# Editing a minibinder against a bacterial four-helix bundle

The target was a bacterial four-helix bundle protein, possibly one domain of a longer chain. Its binding site mixed lysines and arginines with tyrosines, leucines and small polar residues.

Target sequence: MERKNINRGFKKLRVWQDSVSLYVMASDIFVIFPYVLRKTASQAIDSAHSVSRNIAEGYCRRSIKEYLNLLNIALGSCGEFYSCYESFKQAGQINSEQYEKLDQLHYKVENGLISLIKSLQKKLRNGEWEETFELE

The starting minibinder, 81 residues long: MLREDLEEFEQAVEEGEEPEEDLVYGMQDFAIWLADHDPNEEIREAAARFLKEGAEPYIRTKPPEGFIEYYGAVMDLIEAQ

Backbone model:
């Protein structure tokens, strides 16, 4: 049964789909970390998951300003996740092939977020510009 | 400004190159939000038309004409506000 409403529209977003894929990849790679690193692995997986969570939350908000706020938080989670897997690579906890797969998908998610944020900011500025000129 | 993405898309097509994937999906994601949430009904309808008649065909078989035309219509409506 197909279930549709505006709040589930975020599933159509390529950036959300890619962020979920990033979470799946992070989970697959980090879940096998040794027991001593389980908190470290869990926090890294959570940061990847936070990206998709914030995209979805922002999409369900009613205003462009609220959406931008949550997308900026998602972008911050992208930065946190990058720091995690970069550190794992430097510590030898993931190999070069795993690092490259993570980095290719992360870069795609990061660029998608930046692009969407910029478009929304320009849309917001355009509306504010017209309102200001109208009062004159 | 907003039209910069469309201009980048057009330039790649004119040079015989495929537009960057990140550019195409960024334009699509922006239009998805517009179709669901823009307060202006005309913009919502134009964004929905772009998605169905411009973006979806482009992603499937790469015809750029509808992508350009329908995204441009969205930009025209936004700029007219």
């Amino acid at each position: 049964m197909e279930r549709k409403n505006i709040n589930r529209g975020f599933k159509k977003l390529r950036v959300w789909q890619d962020s979920v894929s990033l979470y799946v990849m992070a989970s697959d790679i980090f879940v096998i970390f040794p027991y001593v690193l389980r908190k470290t692995a869990s926090q890294a997986i959570d940061s990847a998951h936070s990206v998709s969570r914030n995209i979805a939350e922002g999409y369900c908000r009613r205003s462009i300003k609220e959406y931008l706020n949550l997308l900026n938080i998602a972008l911050g989670s992208c930065g946190e996740f990058y720091s995690c897997y970069e550190s794992f690579k430097q510590a030898g906890q993931i190999n070069s092939e795993q690092y490259e797969k993570l980095d290719q998908l992360h870069y795609k998610v990061e660029n998608g977020l930046i692009s969407l944020i910029k478009s929304l900011q320009k849309k917001l500025r355009n509306g504010e510009w017209e309102e200001t000129f109208e009062l004159e | 400004m907003l039209r910069e993405d469309l201009e980048e898309f057009e330039q790649a097509v004119e040079e015989g190159e495929e537009p960057e994937e990140d550019l195409v999906y960024g334009m699509q994601d922006f239009a998805i939000w517009l179709a669901d949430h823009d307060p202006n009904e005309e913009i919502r309808e134009a964004a929905a038309r772009f998605l169905k008649e411009g973006a979806e065909p482009y992603i499937r078989t790469k015809p750029p004409e509808g992508f350009i035309e329908y995204y441009g219509a969205v930009m025209d409506l936004i700029e007219a506000q």

The site drew on three stretches of the target: Ile6 to Val15, Gly58 to Tyr67, and a helical face from Lys108 to Asn126. The binder laid its second helix across them, while its N-terminus sat beside the target's Lys122.

A script chose each edit and applied it to the best design so far, called the incumbent. All structures and outcomes came from a prediction model and its interface score, without experimental confirmation.

## The second helix and the centre of the site

The first design carried H37D. At the end of the binder's second helix, His37 had rested against the target's Tyr59 and hydrogen-bonded to its backbone. The design was far inferior by the score. Asp37 hardly reached Tyr59, and the binder's Ile32 lost hold of that tyrosine too. Aspartate has neither a ring nor a side-chain hydrogen-bond donor, which probably made it a poor substitute.

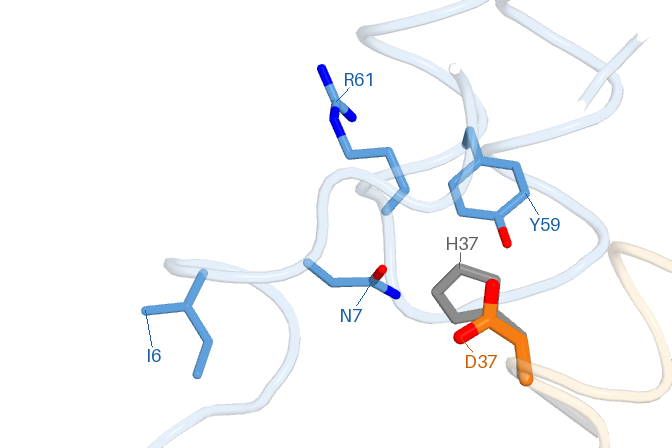
H37D beside the target's Ile6, Asn7, Tyr59 and Arg61, with the old side chain in gray, the new one in orange and target residues in blue. Dashes in these pictures mark polar contacts in a single prediction; only those that persist from model to model count as bonds in the text.

F30T replaced a second-helix phenylalanine that lay against the target's Ser119, Leu120 and Lys123. This edit was expected to reduce affinity. Thr30 touched only Ser119, and its new hydrogen bond there apparently did not repay the loss of the ring's broad nonpolar surface.

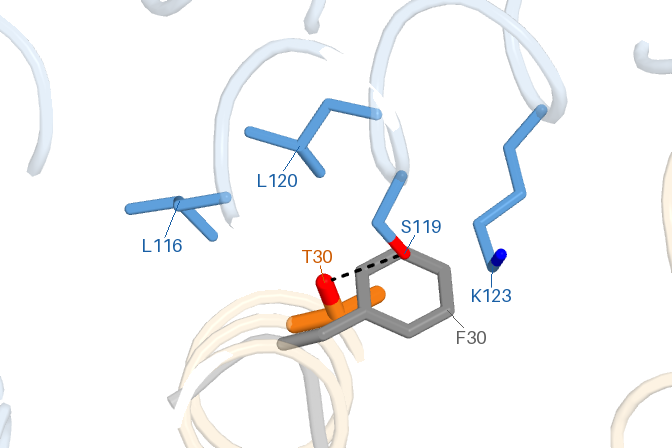
F30T with the target's Leu116, Ser119, Leu120 and Lys123.

Next came I32L. The binder's Ile32 had leaned on the target's Lys12, Leu13 and Tyr59, with its backbone hydrogen-bonded to Tyr59. The design proved superior by the score and became the incumbent. Leu32 gave up the packing against Tyr59 but kept the rest. Next door, the binder's Trp33 left the target's Leu120, met Ser63 and formed a hydrogen bond to the Tyr59 backbone. Moving the side-chain branch away from the backbone may have let the helix settle more favorably, even though links to the target's Lys108 and Asn111 disappeared.

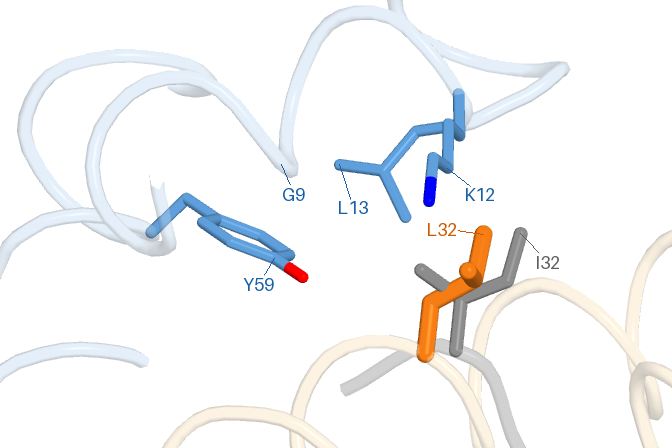
I32L among the target's Gly9, Lys12, Leu13 and Tyr59.

## The third and fourth helices

With Leu32 carried forward, K52E reversed a charge on the binder's third helix, where Lys52 had no lasting contact with the target. The score was essentially unchanged, and the incumbent stayed. Glu52 also made no stable contact, so charge at this position seemed to matter little.

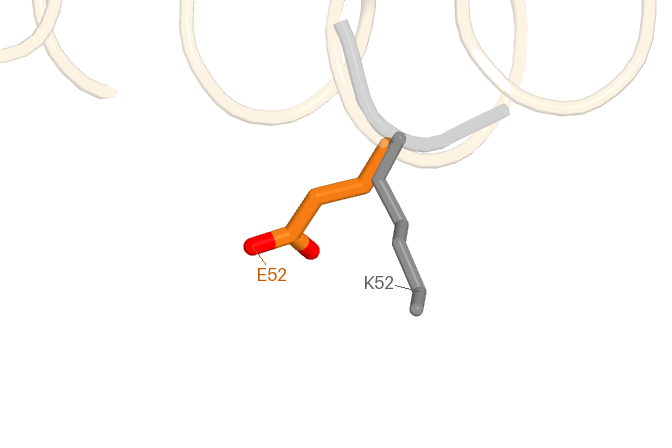
K52E, with no target residue near enough to draw.

G66A added a methyl group to the binder's Gly66, a fourth-helix residue that also lay away from the target. By the score, this design was inferior. Ala66 did not engage the target either, and the contacts offered no explanation.

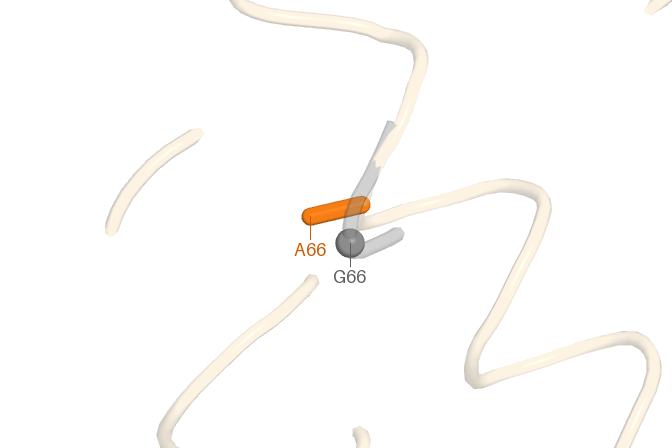
G66A, shown without target residues because none lay close by.

## The second helix's tip and the N-terminus

D36F put an aromatic ring near the end of the second helix, where Asp36 had touched the target's Ile6 and Tyr59 and hydrogen-bonded to the latter. Predicted affinity fell sharply. Phe36 kept only Ile6, and the binder's Leu32 and Trp33 lost their hydrogen bonds to Tyr59 as well. A bulky group with no hydrogen-bond acceptor probably disrupted this polar network.

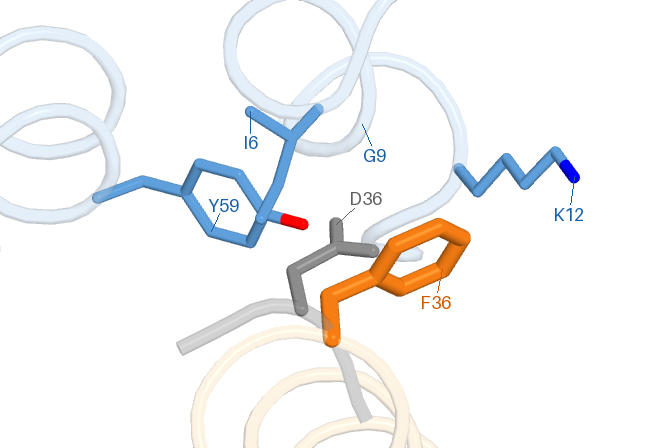
D36F with the target's Ile6, Gly9, Lys12 and Tyr59.

At the binder's N-terminus, M1Y changed a residue whose backbone hydrogen-bonded to the target's Lys122. The result was inferior by the score. Tyr1 only grazed that lysine, perhaps because the ring repositioned the end of the chain. The binder's Trp33 also slipped back to Leu120, giving up Ser63 and its bond to the Tyr59 backbone.

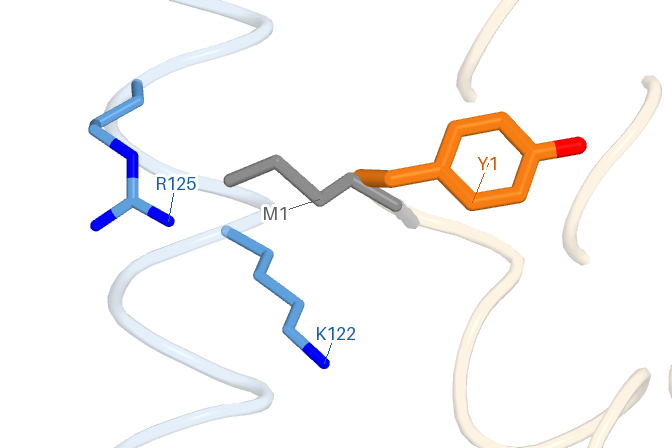
M1Y near the target's Lys122 and Arg125.

E4G removed the side chain of the binder's Glu4, which formed a salt bridge from the first helix to the target's Lys122. The edit was expected to reduce affinity. Gly4 held no stable contact, and Trp33 slipped in the same way. The missing charge pair was the likely cost, possibly compounded by glycine's low helix propensity.

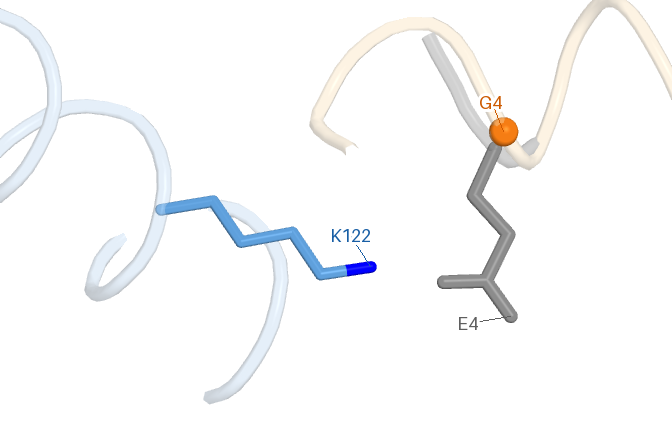
E4G and the target's Lys122.

One position along, D5S shortened an aspartate that hydrogen-bonded to the target's Ser119. The score placed this design below the incumbent. Ser5 scarcely met Ser119, and Trp33 again moved toward Leu120. Serine may have lacked the reach or the negative charge that suited this lysine-rich face.

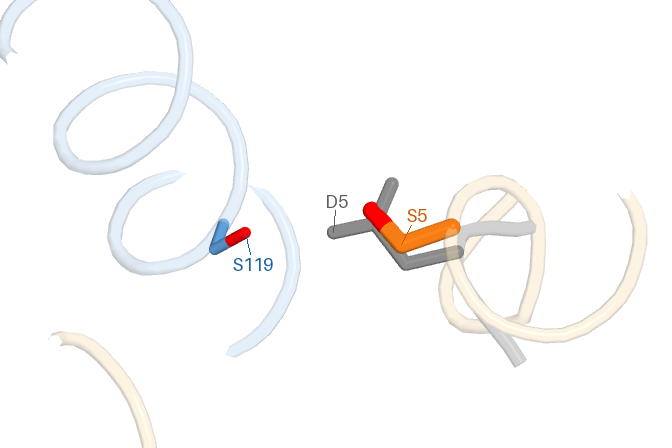
D5S and the target's Ser119.

L2W enlarged the binder's Leu2, a loop residue resting on the target's Lys122. This design was far inferior by the score. Trp2 spread over Lys122, Lys123 and Asn126, yet Trp33 lost Ser63 and its bond to Tyr59. Accommodating the large ring at the edge may have disturbed the fit at the centre.

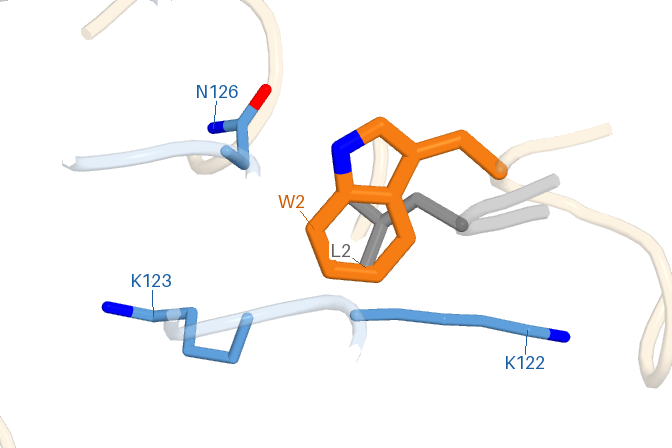
L2W against the target's Lys122, Lys123 and Asn126.

## Along the second helix's binding face

D36N swapped a carboxylate for an amide where the binder's Asp36 met the target's Ile6 and Tyr59. A large reduction in affinity was predicted. Asn36 still touched Ile6 and hydrogen-bonded to Tyr59, but no longer packed against the tyrosine, and the binder's Leu32 and Trp33 lost their bonds to it. Since asparagine is about the same size as aspartate, the carboxylate itself probably mattered, perhaps because the target's Lys12 lay nearby.

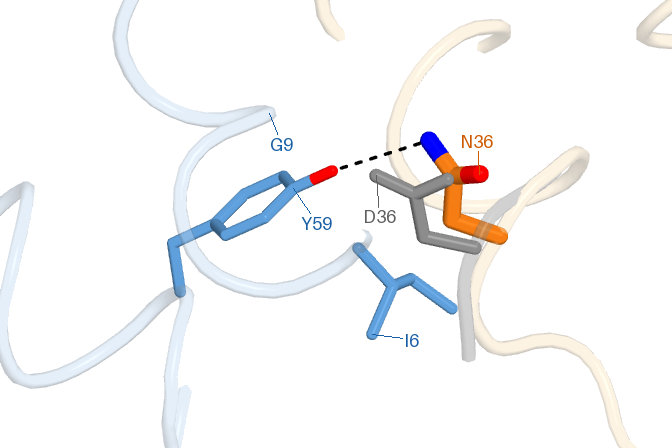
D36N with the target's Ile6, Gly9 and Tyr59.

F30L offered an aliphatic side chain in place of the ring that covered the target's Ser119, Leu120 and Lys123. It was far inferior to the incumbent by the score. Leu30 retained Ser119 and Leu120 but missed Lys123, as threonine had. Hydrophobicity alone seemed insufficient without the ring's reach and flat face.

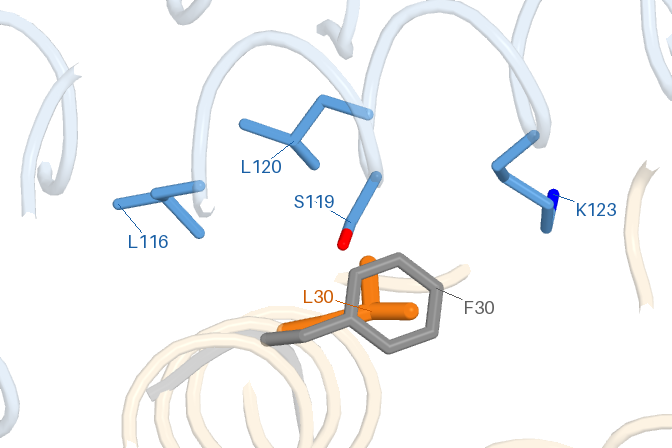
F30L beside the target's Leu116, Ser119, Leu120 and Lys123.

G26N gave a side chain to the binder's Gly26, which had only brushed the target's Ser115. The edit was expected to enhance affinity, and this design became the incumbent. Asn26 nestled against Ser115 and hydrogen-bonded to it, although the binder's Asp5 lost its bond to Ser119. The amide probably filled unused space while giving the serine hydroxyl a partner.

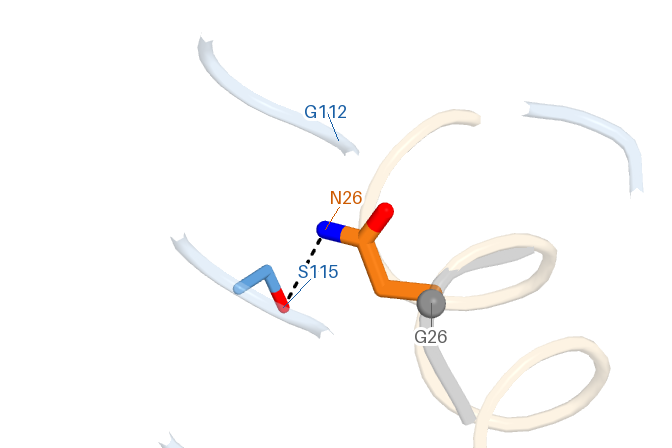
G26N with the target's Gly112 and Ser115.

On a binder now carrying both Asn26 and Leu32, W33L replaced the tryptophan that touched the target's Tyr59, Ser63, Ile64 and Tyr67 and bonded to the Tyr59 backbone. Expected affinity dropped steeply. Leu33 contacted Tyr59, Tyr67, Leu116 and Leu120 without that hydrogen bond, and the binder's Phe30 came away from Leu120 and Lys123. The smaller side chain likely failed to span the pocket, unsettling its neighbours.

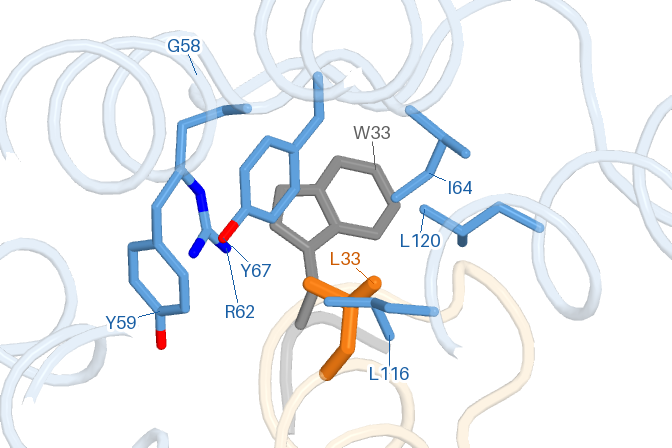
W33L among target residues including Tyr59, Ile64, Tyr67, Leu116 and Leu120.

L32E introduced a negative charge where the binder's Leu32 lay against the target's Lys12 and Leu13, its backbone bonded to Tyr59. The design was inferior by the score. Glu32 kept those contacts, but the binder's Asn26 switched its hydrogen bonding from Ser115 to Ser119 and the Leu116 backbone, and Trp33 slipped toward Leu120. No salt bridge to Lys12 appeared, suggesting that this spot preferred nonpolar packing.

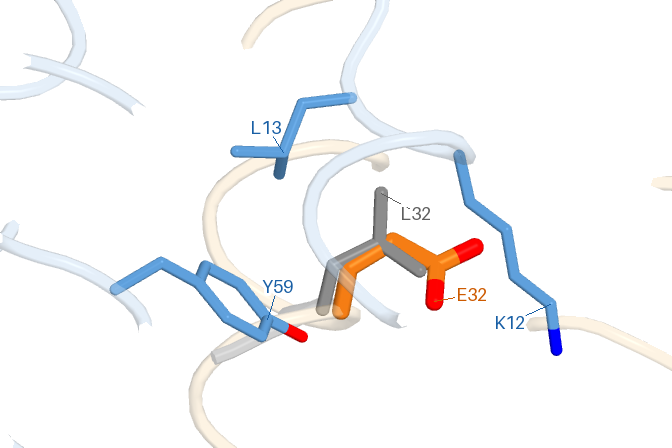
L32E with the target's Lys12, Leu13 and Tyr59.

W33Y tried a different aromatic residue in the pocket that Trp33 occupied between the target's Tyr59, Ser63, Ile64 and Tyr67. The prediction was for reduced affinity. Tyr33 kept most of the packing, traded Ser63 for Leu120, and bonded to the backbone of Ile64 instead of Tyr59. The penalty was milder than leucine's, plausibly because a ring with a hydrogen-bond donor partly mimicked the indole.

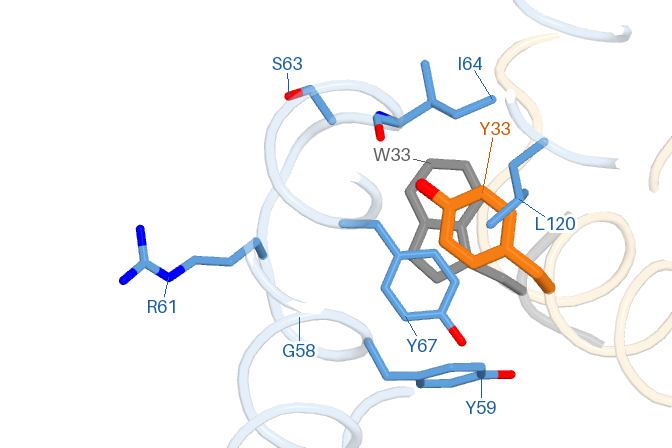
W33Y among target residues including Tyr59, Ser63, Ile64, Tyr67 and Leu120.

D36Y placed a phenol where the binder's Asp36 touched the target's Ile6 and bonded to Tyr59. By the score, it was far inferior. Tyr36 lay against Ile6, Gly9 and Tyr59, but neither it nor Trp33 hydrogen-bonded to Tyr59. As with phenylalanine and asparagine, a neutral side chain apparently could not stand in for the carboxylate.

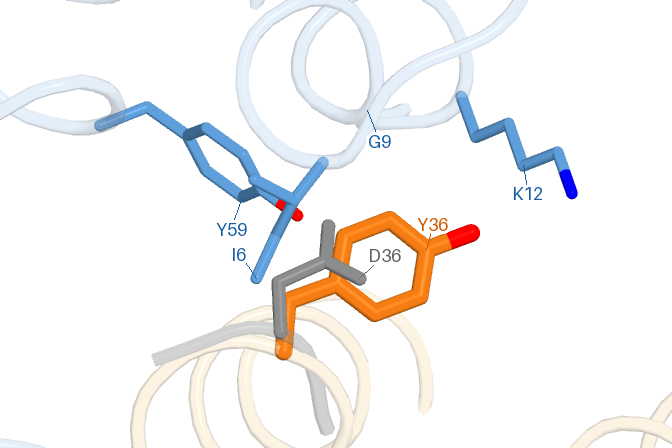
D36Y beside the target's Ile6, Gly9, Lys12 and Tyr59.

D29T altered the binder's Asp29, which sat against the target's Leu13 and Arg14 and hydrogen-bonded to the backbone of Arg14 and Val15. This edit was expected to reduce affinity greatly. Thr29 touched Leu13 and Leu116 but made none of those bonds. A carboxylate is well suited to exposed backbone NH groups, and threonine's shorter, neutral side chain probably could not serve them.

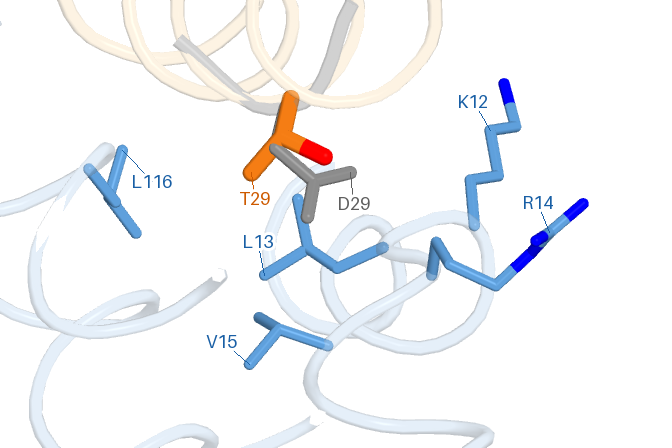
D29T with the target's Lys12, Leu13, Arg14, Val15 and Leu116.

## The interface as a whole

The best design combined I32L and G26N. It was far superior to the starting binder by the score, and its interface was predicted with confidence.

Final sequence: MLREDLEEFEQAVEEGEEPEEDLVYNMQDFALWLADHDPNEEIREAAARFLKEGAEPYIRTKPPEGFIEYYGAVMDLIEAQ

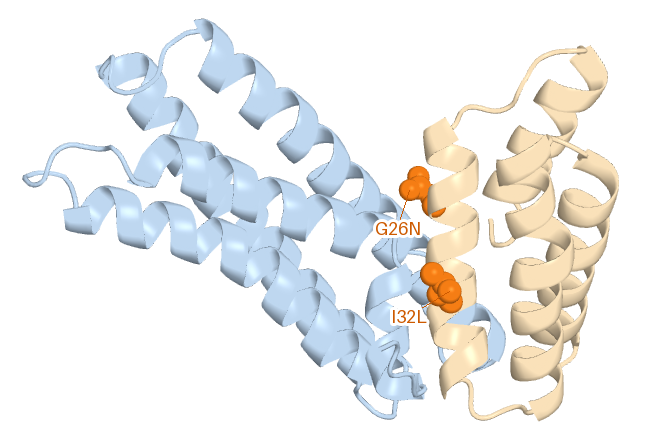
The final complex, with the target in pale blue, the binder in pale orange and the side chains changed by I32L and G26N as orange spheres.

The predictions favored a binder whose second helix carried the interface with a mix of polar and aromatic side chains. Aspartate suited position 29, facing the target's Arg14 and Val15 backbone, and position 36, facing Tyr59. The binder's Trp33 and His37 each supplied a ring and a hydrogen bond to the Tyr59 backbone, while Phe30 reached across the target's Ser119, Leu120 and Lys123. Leucine was preferred at position 32, against the target's Lys12 and Leu13, and asparagine at position 26, against Ser115. At the edge, near the target's Lys122, the predictions favored keeping the binder's Met1, Leu2, Glu4 and Asp5.

They disfavored neutral replacements for the binder's Asp29 or Asp36, smaller side chains at positions 30, 33 and 37, glutamate at 32, bulky rings at the N-terminus and, for no evident reason, alanine at 66. Many inferior designs shared the loss of the bond from the binder's Trp33 to the target's Tyr59 backbone, suggesting that the polar network around that tyrosine was worth more than extra contact elsewhere.